Side-chain changes in a nanobody modelled against an ATP synthase subunit domain

The target was a bacterial protein containing the N-terminal domain of the ATP synthase F1 delta/epsilon subunit, and the binder was a 125-residue nanobody (VHH). All structures and effects came from comparing computed models, and none was measured.

Target sequence: MKKFKFELVGIEKNYLEEEIEALICETDLGEISILANHHPLITVVKKGEIKIKKNGEIQKILLPFDSILEVKENKARILTMFPI

Starting nanobody: DVQLVESGGGLVQPGGSLRLSCAASGRTVSDAIMGWFRQAPGKEREFVVAIIRDGDTIDAVSLEGRFTISRDNAKNTVYLQINSLRPEDTAVYYCASIKFLIITENGVRALDVYWGQGTLVTVSS

This is the structural model for those sequences.
């Protein structure tokens, strides 16, 4: 299965950077799935569970806050603002 | 600065109960994922339980529900209630403020953790 880069980023650092096969997350318009070479997209991702498929395994990541998903150039980035 | 100060550890008999406390400063416990980990002698630090912002909890399945996390937002404090203590529960228990949890088939991994100093729990007759 084709892979793309997934990043989980905040203001000061990248928290996670991995090559993955799929990103599944919840938006205001419902669940979406991001695969390799997905068309460009910017949307809000709801807090809670998101899923990544990595090497055939599903991993769940708990987002503590609503975040911004940006997909472009075979990369997906979730930008989250972790308040102090 | 984030500071987490655990207390309540000590020597207890098998079958007993113990409540650990974690006083937080520099972070509001209701705004974060708060959790407990433990490290037994000669073992790696392992996930015990976490509480997320909405109050739901995530437990290590292998611990059979004997470990309960709670939080008191007015005191900015998190608690770990440990029941039916066994000798294998002997460990240093660490409070943690966790930015992200990753849940896999094989367990729970935490990303970007602020750790407390730990409090020792010894279970011995």
């Amino acid at each position: 299965m084709k892979k793309f880069k997934f990043e989980l980023v905040g203001i000061e650092k990248n928290y996670l950077e991995e090559e993955i096969e799929a990103l599944i997350c919840e938006t205001d318009l419902g669940e979406i799935s991001i695969l390799a070479n997905h068309h460009p997209l910017i949307t809000v991702v709801k807090k809670g569970e998101i899923k990544i498929k990595k090497n055939g395994e599903i991993q769940k990541i708990l987002l503590p806050f609503d975040s911004i998903l940006e997909v472009k150039e075979n990369k997906a980035r979730i930008l989250t603002m972790f308040p102090i | 600065d984030v500071q987490l100060v655990e207390s309540g550890g000590g020597l207890v008999q098998p079958g007993g109960s113990l409540r650990l406390s974690c006083a937080a400063s520099g972070r509001t416990v209701s705004d974060a994922i708060m959790g407990w980990f433990r490290q037994a002698p000669g073992k790696e630090r392992e996930f015990v339980v976490a509480i997320i912002r909405d109050g739901d909890t995530i437990d290590a399945v292998s611990l059979e529900g004997r470990f309960t996390i709670s939080r008191d937002n007015a005191k900015n404090t998190v608690y770990l209630q440990i029941n039916s203590l066994r000798p294998e529960d002997t460990a240093v228990y660490y409070c943690a403020s966790i930015k992200f949890l990753i849940i896999t088939e094989n367990g729970v991994r935490a990303l970007d953790v602020y750790w407390g100093q730990g409090t020792l729990v010894t279970v011995s007759s």

Numbering runs sequentially along each chain rather than by an antibody scheme. The site on the target centred on a strand running from Glu57 to Leu62 and the loop after it, which carries Pro64 and Phe65. It also took in Leu8, Tyr15, Thr80, Phe82 and Pro83, along with the charged Lys13, Lys47 and Glu49. Each trial altered the nanobody and was compared with the current lead, initially the starting design.

Trial 1. T104D + E105S altered CDR3, where Thr104 packed on target Gln59 and Glu105 lay near the like-charged target Glu57. The predicted effect was positive, and the variant became the current lead. Asp104 hydrogen-bonded to Gln59, Ser105 only grazed Glu57, and binder Leu111 gained contact with target Tyr15. The added bond, relief of repulsion, or both may have helped.

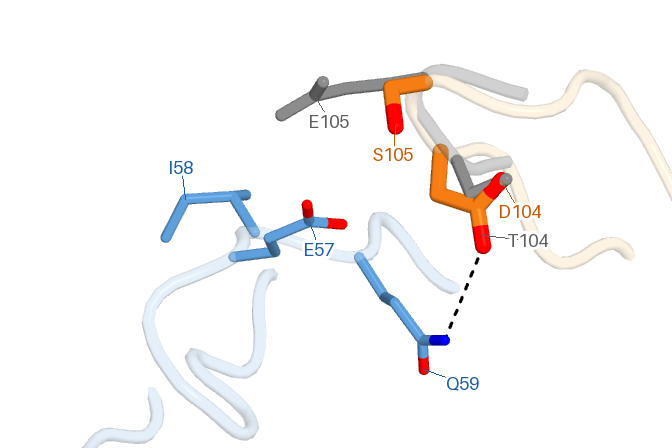
T104D + E105S near target Glu57, Ile58 and Gln59, with old side chains gray, new ones orange and target residues blue. Each close-up shows one of several predicted models, with close polar atoms joined by dashes; the discussion ignores those that don't recur across predictions.

Trial 2. D31K + I103V replaced CDR1 Asp31, which brushed target Phe65, and CDR3 Ile103, whose backbone hydrogen-bonded to that of target Lys60. The variant was predicted to bind more weakly and was dropped. Both new residues kept the same contacts, leaving the loss unexplained.

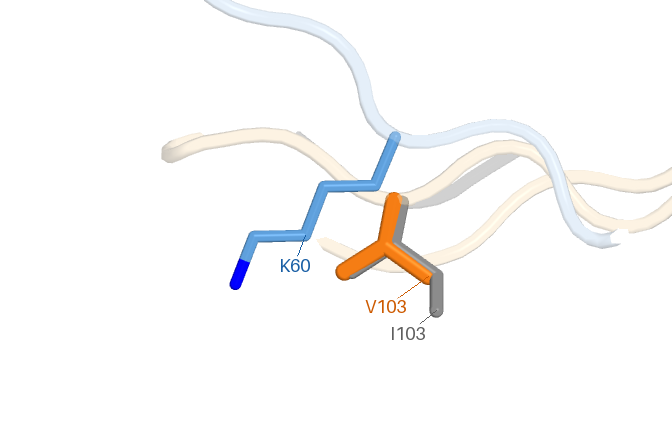
I103V beside target Lys60.

Trial 3. F100L + I103D again changed the residue paired with target Lys60, together with CDR3 Phe100, which nestled among target Leu8, Tyr15, Ile61, Leu63, Pro64, Thr80 and Phe82. The predicted effect was strongly negative, and no reliable binding arrangement emerged. Leucine may have been too small for this largely hydrophobic pocket, although aspartate, a poor strand former, could also have contributed.

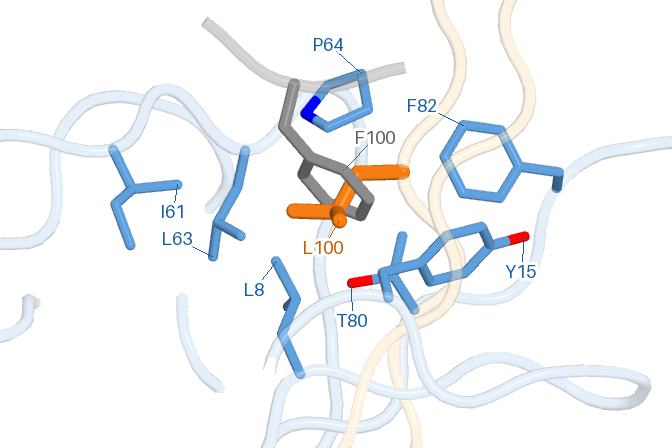
F100L laid onto the earlier design's pose, among target residues including Leu8, Tyr15, Pro64 and Phe82.

Trial 4. R53L + F100R replaced the same phenylalanine and CDR2 Arg53, which lay near the like-charged target Lys47, hydrogen-bonded to the Pro64 backbone and packed on Phe65. Much weaker binding was predicted, and the nanobody could not be placed with confidence. Burying a charge in the pocket was a likely cost, though it could not be separated from the loss of Arg53.

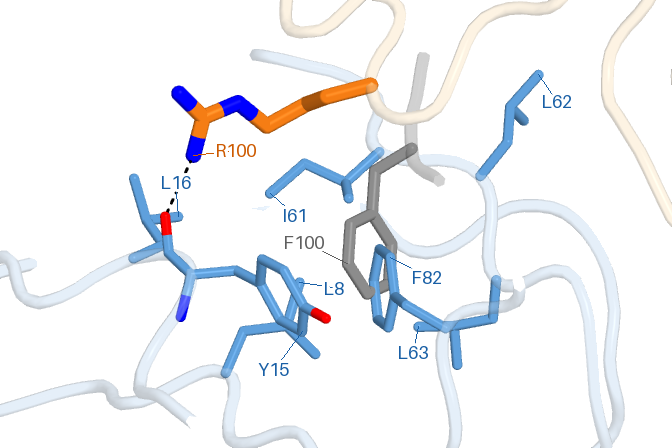
F100R with target residues including Leu8, Tyr15, Ile61 and Phe82.

Trial 5. L101M + I102T changed adjacent CDR3 residues. Leu101 met target Leu62 through both a backbone hydrogen bond and side-chain packing, while Ile102 rested on target Gln59. The predicted effect was sharply negative, again without a dependable pose. A more flexible side chain next to a smaller, polar one may have given the paired strands too little support.

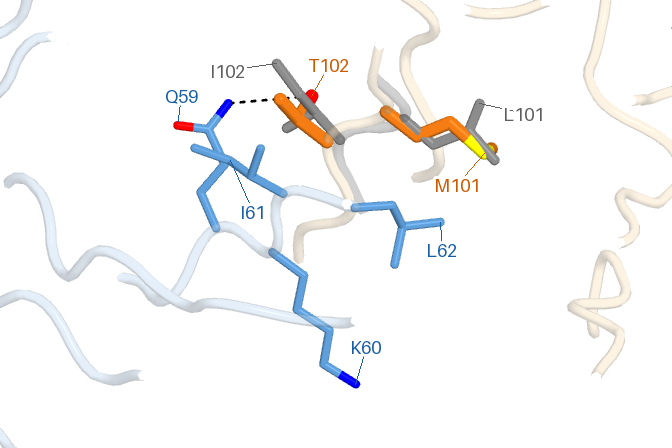
L101M + I102T along target Gln59, Lys60, Ile61 and Leu62.

Trial 6. A32Y + I103E changed CDR1 Ala32, which had no consistent target contact, and Ile103, the backbone partner of target Lys60. This variant was predicted to bind much more tightly and became the current lead. Tyr32 packed on target Phe82, and Glu103 kept the backbone bond. Binder Ile102 gained contact with target Ile61, while Asp104 lost its hydrogen bond to target Gln59. The new aromatic contact was the most plausible source of the gain, but the changes were not tested singly.

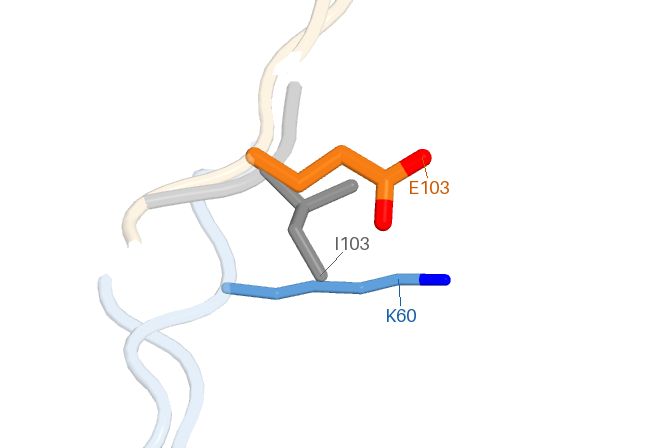
I103E beside target Lys60.

Trial 7. I58D + L111R replaced CDR2 Ile58, which skimmed target Leu62, and CDR3 Leu111, which packed on target Tyr15 and Leu16. The predicted effect was negative, so the current lead stood. Asp58 made no stable contact, and Arg111 retained only a faint touch. Among other shifts, binder Tyr32 moved from target Phe82 to Pro83. Charged side chains probably suited these nonpolar surfaces poorly.

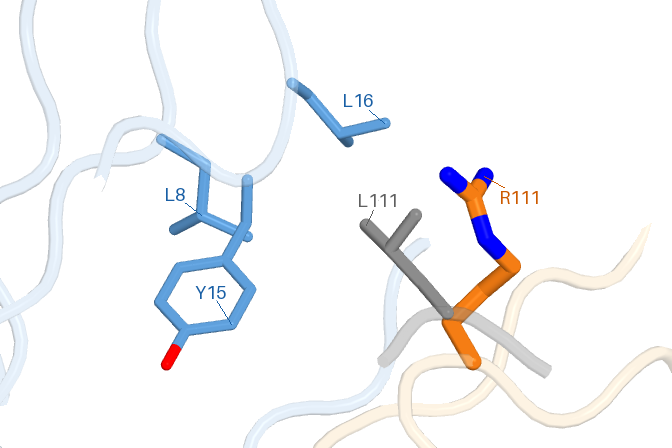
L111R with target Leu8, Tyr15 and Leu16.

Trial 8. L101M + S105E changed the leucine lying on target Leu62 and Ser105, which in the current lead hydrogen-bonded to target Glu57. The pair was predicted to bind far more weakly. Met101 kept the backbone bond but lost the packing, and Glu105 traded hydrogen bonding for a nearby like charge. Either could have been costly.

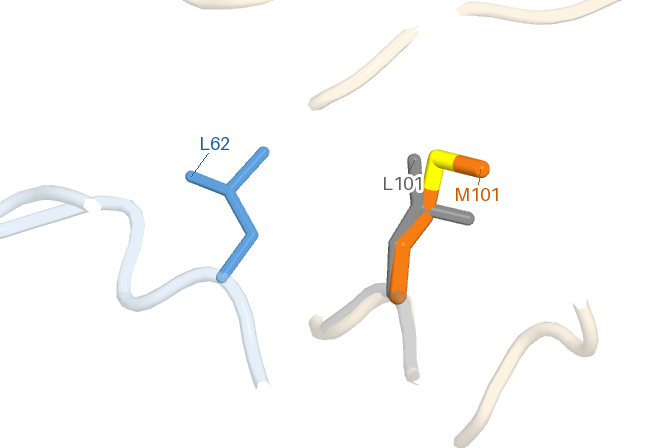
L101M beside target Leu62.

Trial 9. R53P + N106R replaced Arg53, which lay against target Pro64 and Phe65, bonded to the Pro64 backbone and approached Lys47, and CDR3 Asn106, which had no steady partner. Tighter binding was predicted, and both changes passed into the current lead. Pro53 kept the packing without the hydrogen bond, while Arg106 found no partner. Binder Asp54 formed a salt bridge with target Lys47, and binder Ile33 reached target Pro64. Removing the positive charge at 53 may have favored that bridge, offsetting two lost packing contacts and a new approach of binder Glu103 to target Glu49.

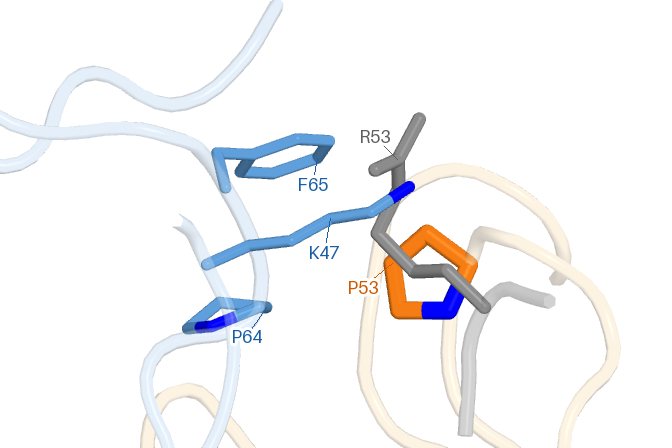
R53P with target Lys47, Pro64 and Phe65.

Trial 10. I52N + D112N changed CDR2 Ile52, in marginal contact with target Leu62, and CDR3 Asp112, which formed a salt bridge with target Lys13 and packed on Tyr15. The predicted effect was negative. Asn52 remained marginal, and Asn112 kept the packing but not the bridge. Since asparagine is close to aspartate in shape, the missing charge was the likely cause.

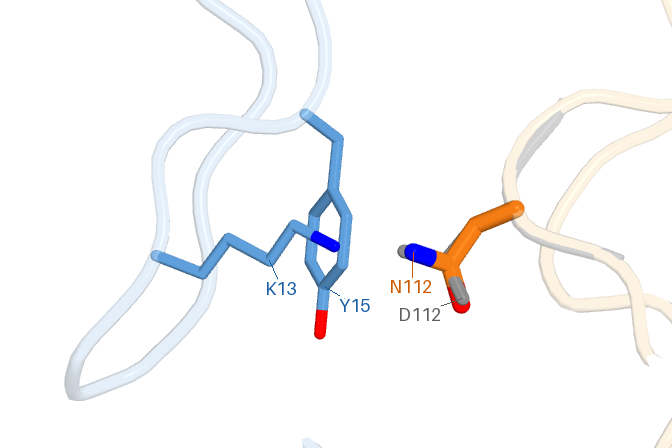
D112N with target Lys13 and Tyr15.

Trial 11. E103I + S105E restored two starting residues. Glu103 had paired with the target Lys60 backbone while lying near Glu49, and Ser105 had hydrogen-bonded to target Glu57. The predicted effect was about neutral, and the current lead was kept. Ile103 retained the backbone bond without the repulsion, Glu105 again faced a like charge, and binder Asp104 regained its hydrogen bond to target Gln59. These effects may have cancelled. The result also suggested that Tyr32 drove the gain in trial 6 and Met101 most of the loss in trial 8.

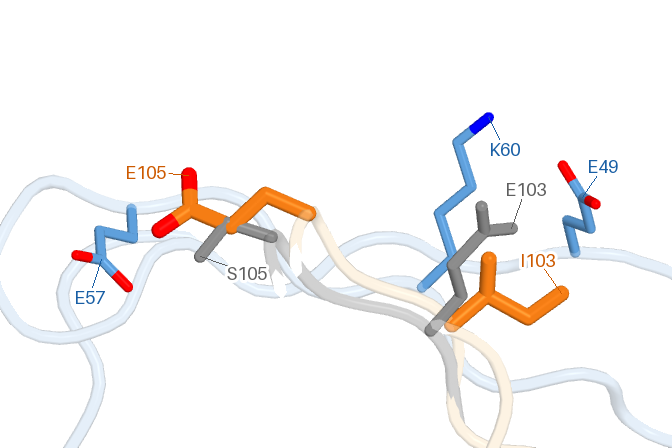
E103I + S105E with target Glu49, Glu57 and Lys60.

Trial 12. L101W + E103Y placed aromatic rings at the two positions paired with target Leu62 and Lys60. The variant was predicted to bind much more weakly. Both backbone bonds survived and Tyr103 packed on Lys60, but Trp101 did not pack on Leu62, and binder Phe100 lost target Ile61. Tryptophan was probably too bulky here, and new CDR3 contacts with target Leu16 and Glu18 did not compensate.

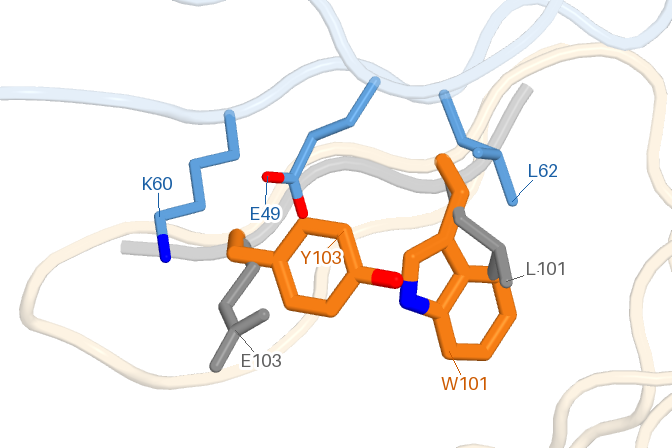
L101W + E103Y with target Glu49, Lys60 and Leu62.

Trial 13. Y32L + I33S altered CDR1. Tyr32 packed on target Phe82 and hydrogen-bonded to the Pro83 backbone, while Ile33 covered target Leu62 and Pro64. A large negative effect was predicted. Leu32 had no lasting contact, Ser33 only grazed Pro64, and binder Lys99 lost its hydrogen bond to target Tyr15. The shorter side chains apparently could not reach this hydrophobic surface, although binder Arg27 took over the bond to Pro83.

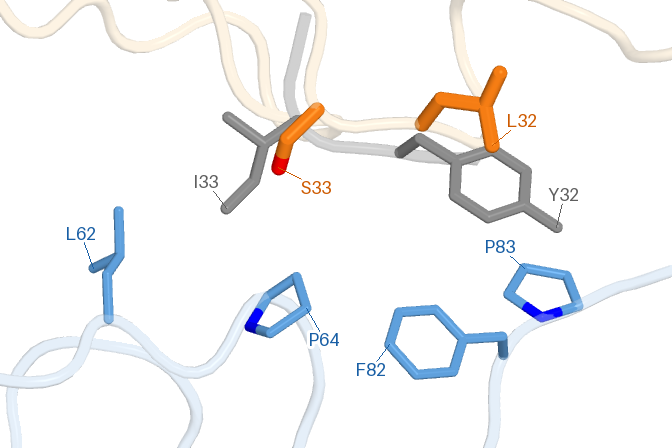
Y32L + I33S with target Leu62, Pro64, Phe82 and Pro83.

Trial 14. K99D + D112G changed two CDR3 residues that packed on target Tyr15. Lys99 also hydrogen-bonded to it and touched target Phe82, while Asp112 bridged to target Lys13. The predicted effect was strongly negative. Asp99 preserved the contacts of lysine, but Gly112 lost both the bridge and the packing. That loss fitted trial 10, though a cost from the charge reversal at 99 could not be excluded.

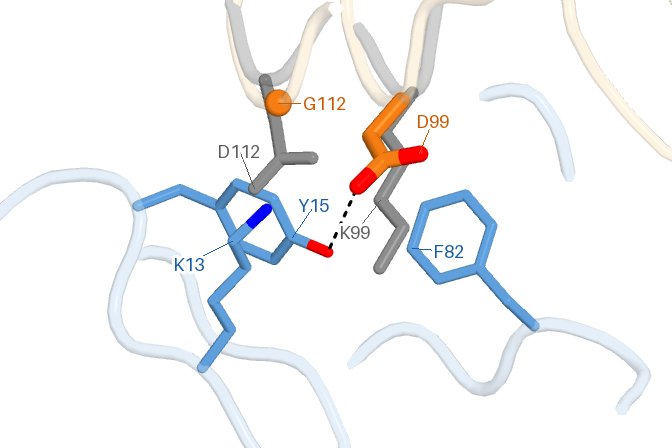
K99D + D112G with target Lys13, Tyr15 and Phe82.

Trial 15. I58L + L101R changed two binder residues facing target Leu62, Ile58 at a slight touch and Leu101 in close packing. Binding was predicted to be far weaker, with no trustworthy pose. The change at 58 was conservative, so the likelier cause was a long, charged side chain against the target leucine.

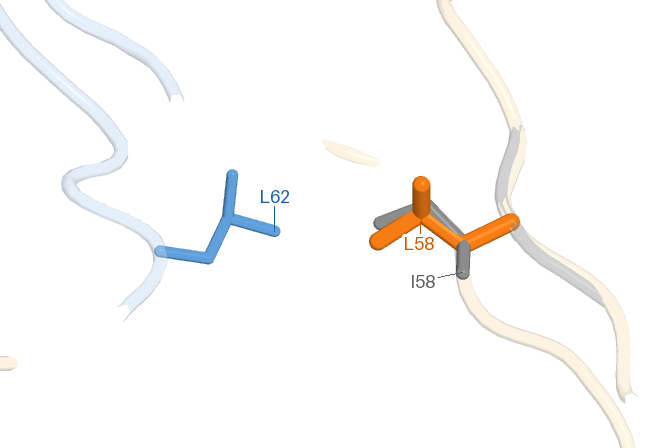
I58L laid onto the earlier design's pose, near target Leu62.

Trial 16. P53L + D104L replaced Pro53, which sat on target Pro64 and Phe65, and Asp104, now near the like-charged target Glu57. The predicted effect was markedly negative. The nanobody adopted a different pose, in which neither leucine held a steady contact. Leucine may have fitted poorly at 53, but the rearrangement prevented assigning the loss to either change.

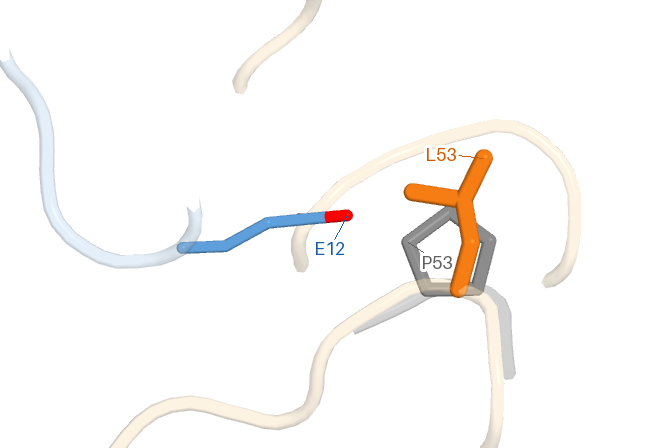
P53L with target Glu12, the earlier binder laid onto the variant's pose.

Trial 17. I58R + F100V changed binder Ile58, at the fringe of target Leu62, and the pocket-filling Phe100. The design was predicted to bind much more weakly. Arg58 formed a salt bridge with target Glu49, but Val100 reached only target Leu8 and Tyr15, and binder Tyr32 slipped off target Phe82. An underfilled pocket probably outweighed the new bridge.

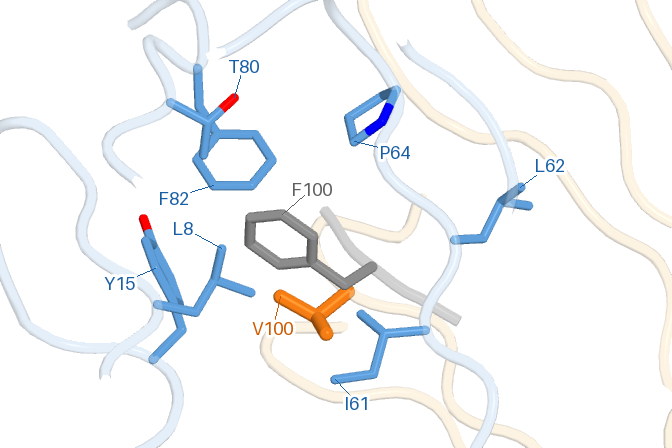
F100V with target residues including Leu8, Tyr15, Ile61 and Phe82.

Trial 18. Y32P + L111V replaced the tyrosine engaging target Phe82 and Pro83 and the leucine lying on target Tyr15. The predicted effect was large and negative. Pro32 made no steady contact, Val111 scarcely reached Tyr15, and binder Lys99 lost its hydrogen bond to that residue. The same bond had vanished in trial 13, suggesting that Tyr32 also helped position CDR3.

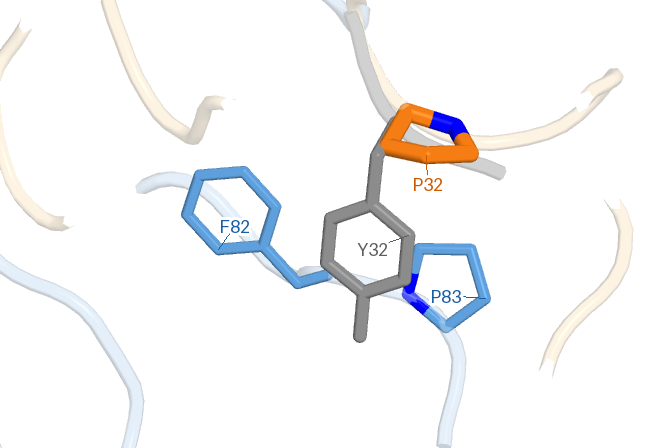
Y32P with target Phe82 and Pro83.

Trial 19. P53R + L101I changed the proline on target Pro64 and Phe65 and the leucine on target Leu62. Much weaker binding was predicted. Arg53 recovered its bond to the Pro64 backbone but again approached target Lys47, whose salt bridge with binder Asp54 disappeared. Ile101 kept the backbone bond without packing on Leu62. Both losses probably counted, the latter suggesting that shape mattered at 101 as well as hydrophobicity.

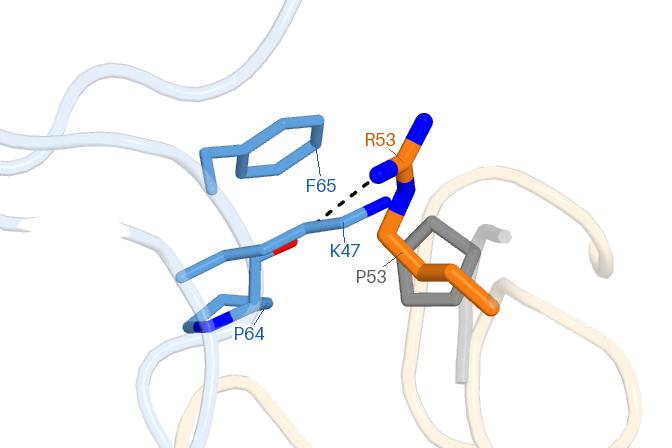
P53R with target Lys47, Pro64 and Phe65.

The best design overall came from trial 9 and carried A32Y + R53P + I103E + T104D + E105S + N106R. It had a confidently modelled interface and was predicted to bind much more tightly than the starting nanobody.

Final nanobody: DVQLVESGGGLVQPGGSLRLSCAASGRTVSDYIMGWFRQAPGKEREFVVAIIPDGDTIDAVSLEGRFTISRDNAKNTVYLQINSLRPEDTAVYYCASIKFLIEDSRGVRALDVYWGQGTLVTVSS

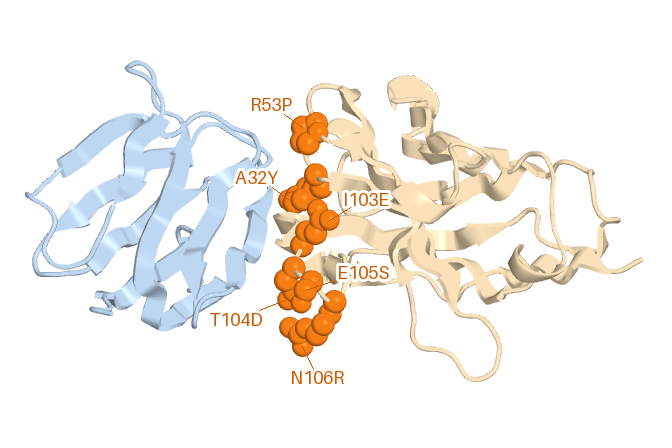
The final complex, with the target pale blue, the binder pale orange and side chains that differ from the start as orange spheres.

For this target, the predictions favored a CDR3 strand paired through binder positions 101 and 103 with the backbone of target Leu62 and Lys60. They favored phenylalanine at 100, filling the pocket around target Leu8, Tyr15, Ile61 and Phe82, and leucine at 101, packed on target Leu62. Every variant altering either residue was predicted to bind far more weakly, although each carried a second change.

Around this core, the models preferred tyrosine at 32 for target Phe82 and Pro83, isoleucine at 33 for Leu62 and Pro64, proline at 53 for Pro64 and Phe65, and leucine at 111 for Tyr15. Aspartates at 54 and 112 complemented target Lys47 and Lys13. Position 103 accepted glutamate or isoleucine, and evidence for particular side chains at 104 to 106 was weaker. The predictions argued against small or charged residues at the hydrophobic contacts, reshaping the side chain at 101, placing positive charge near target Lys47, and giving up core packing for a peripheral salt bridge.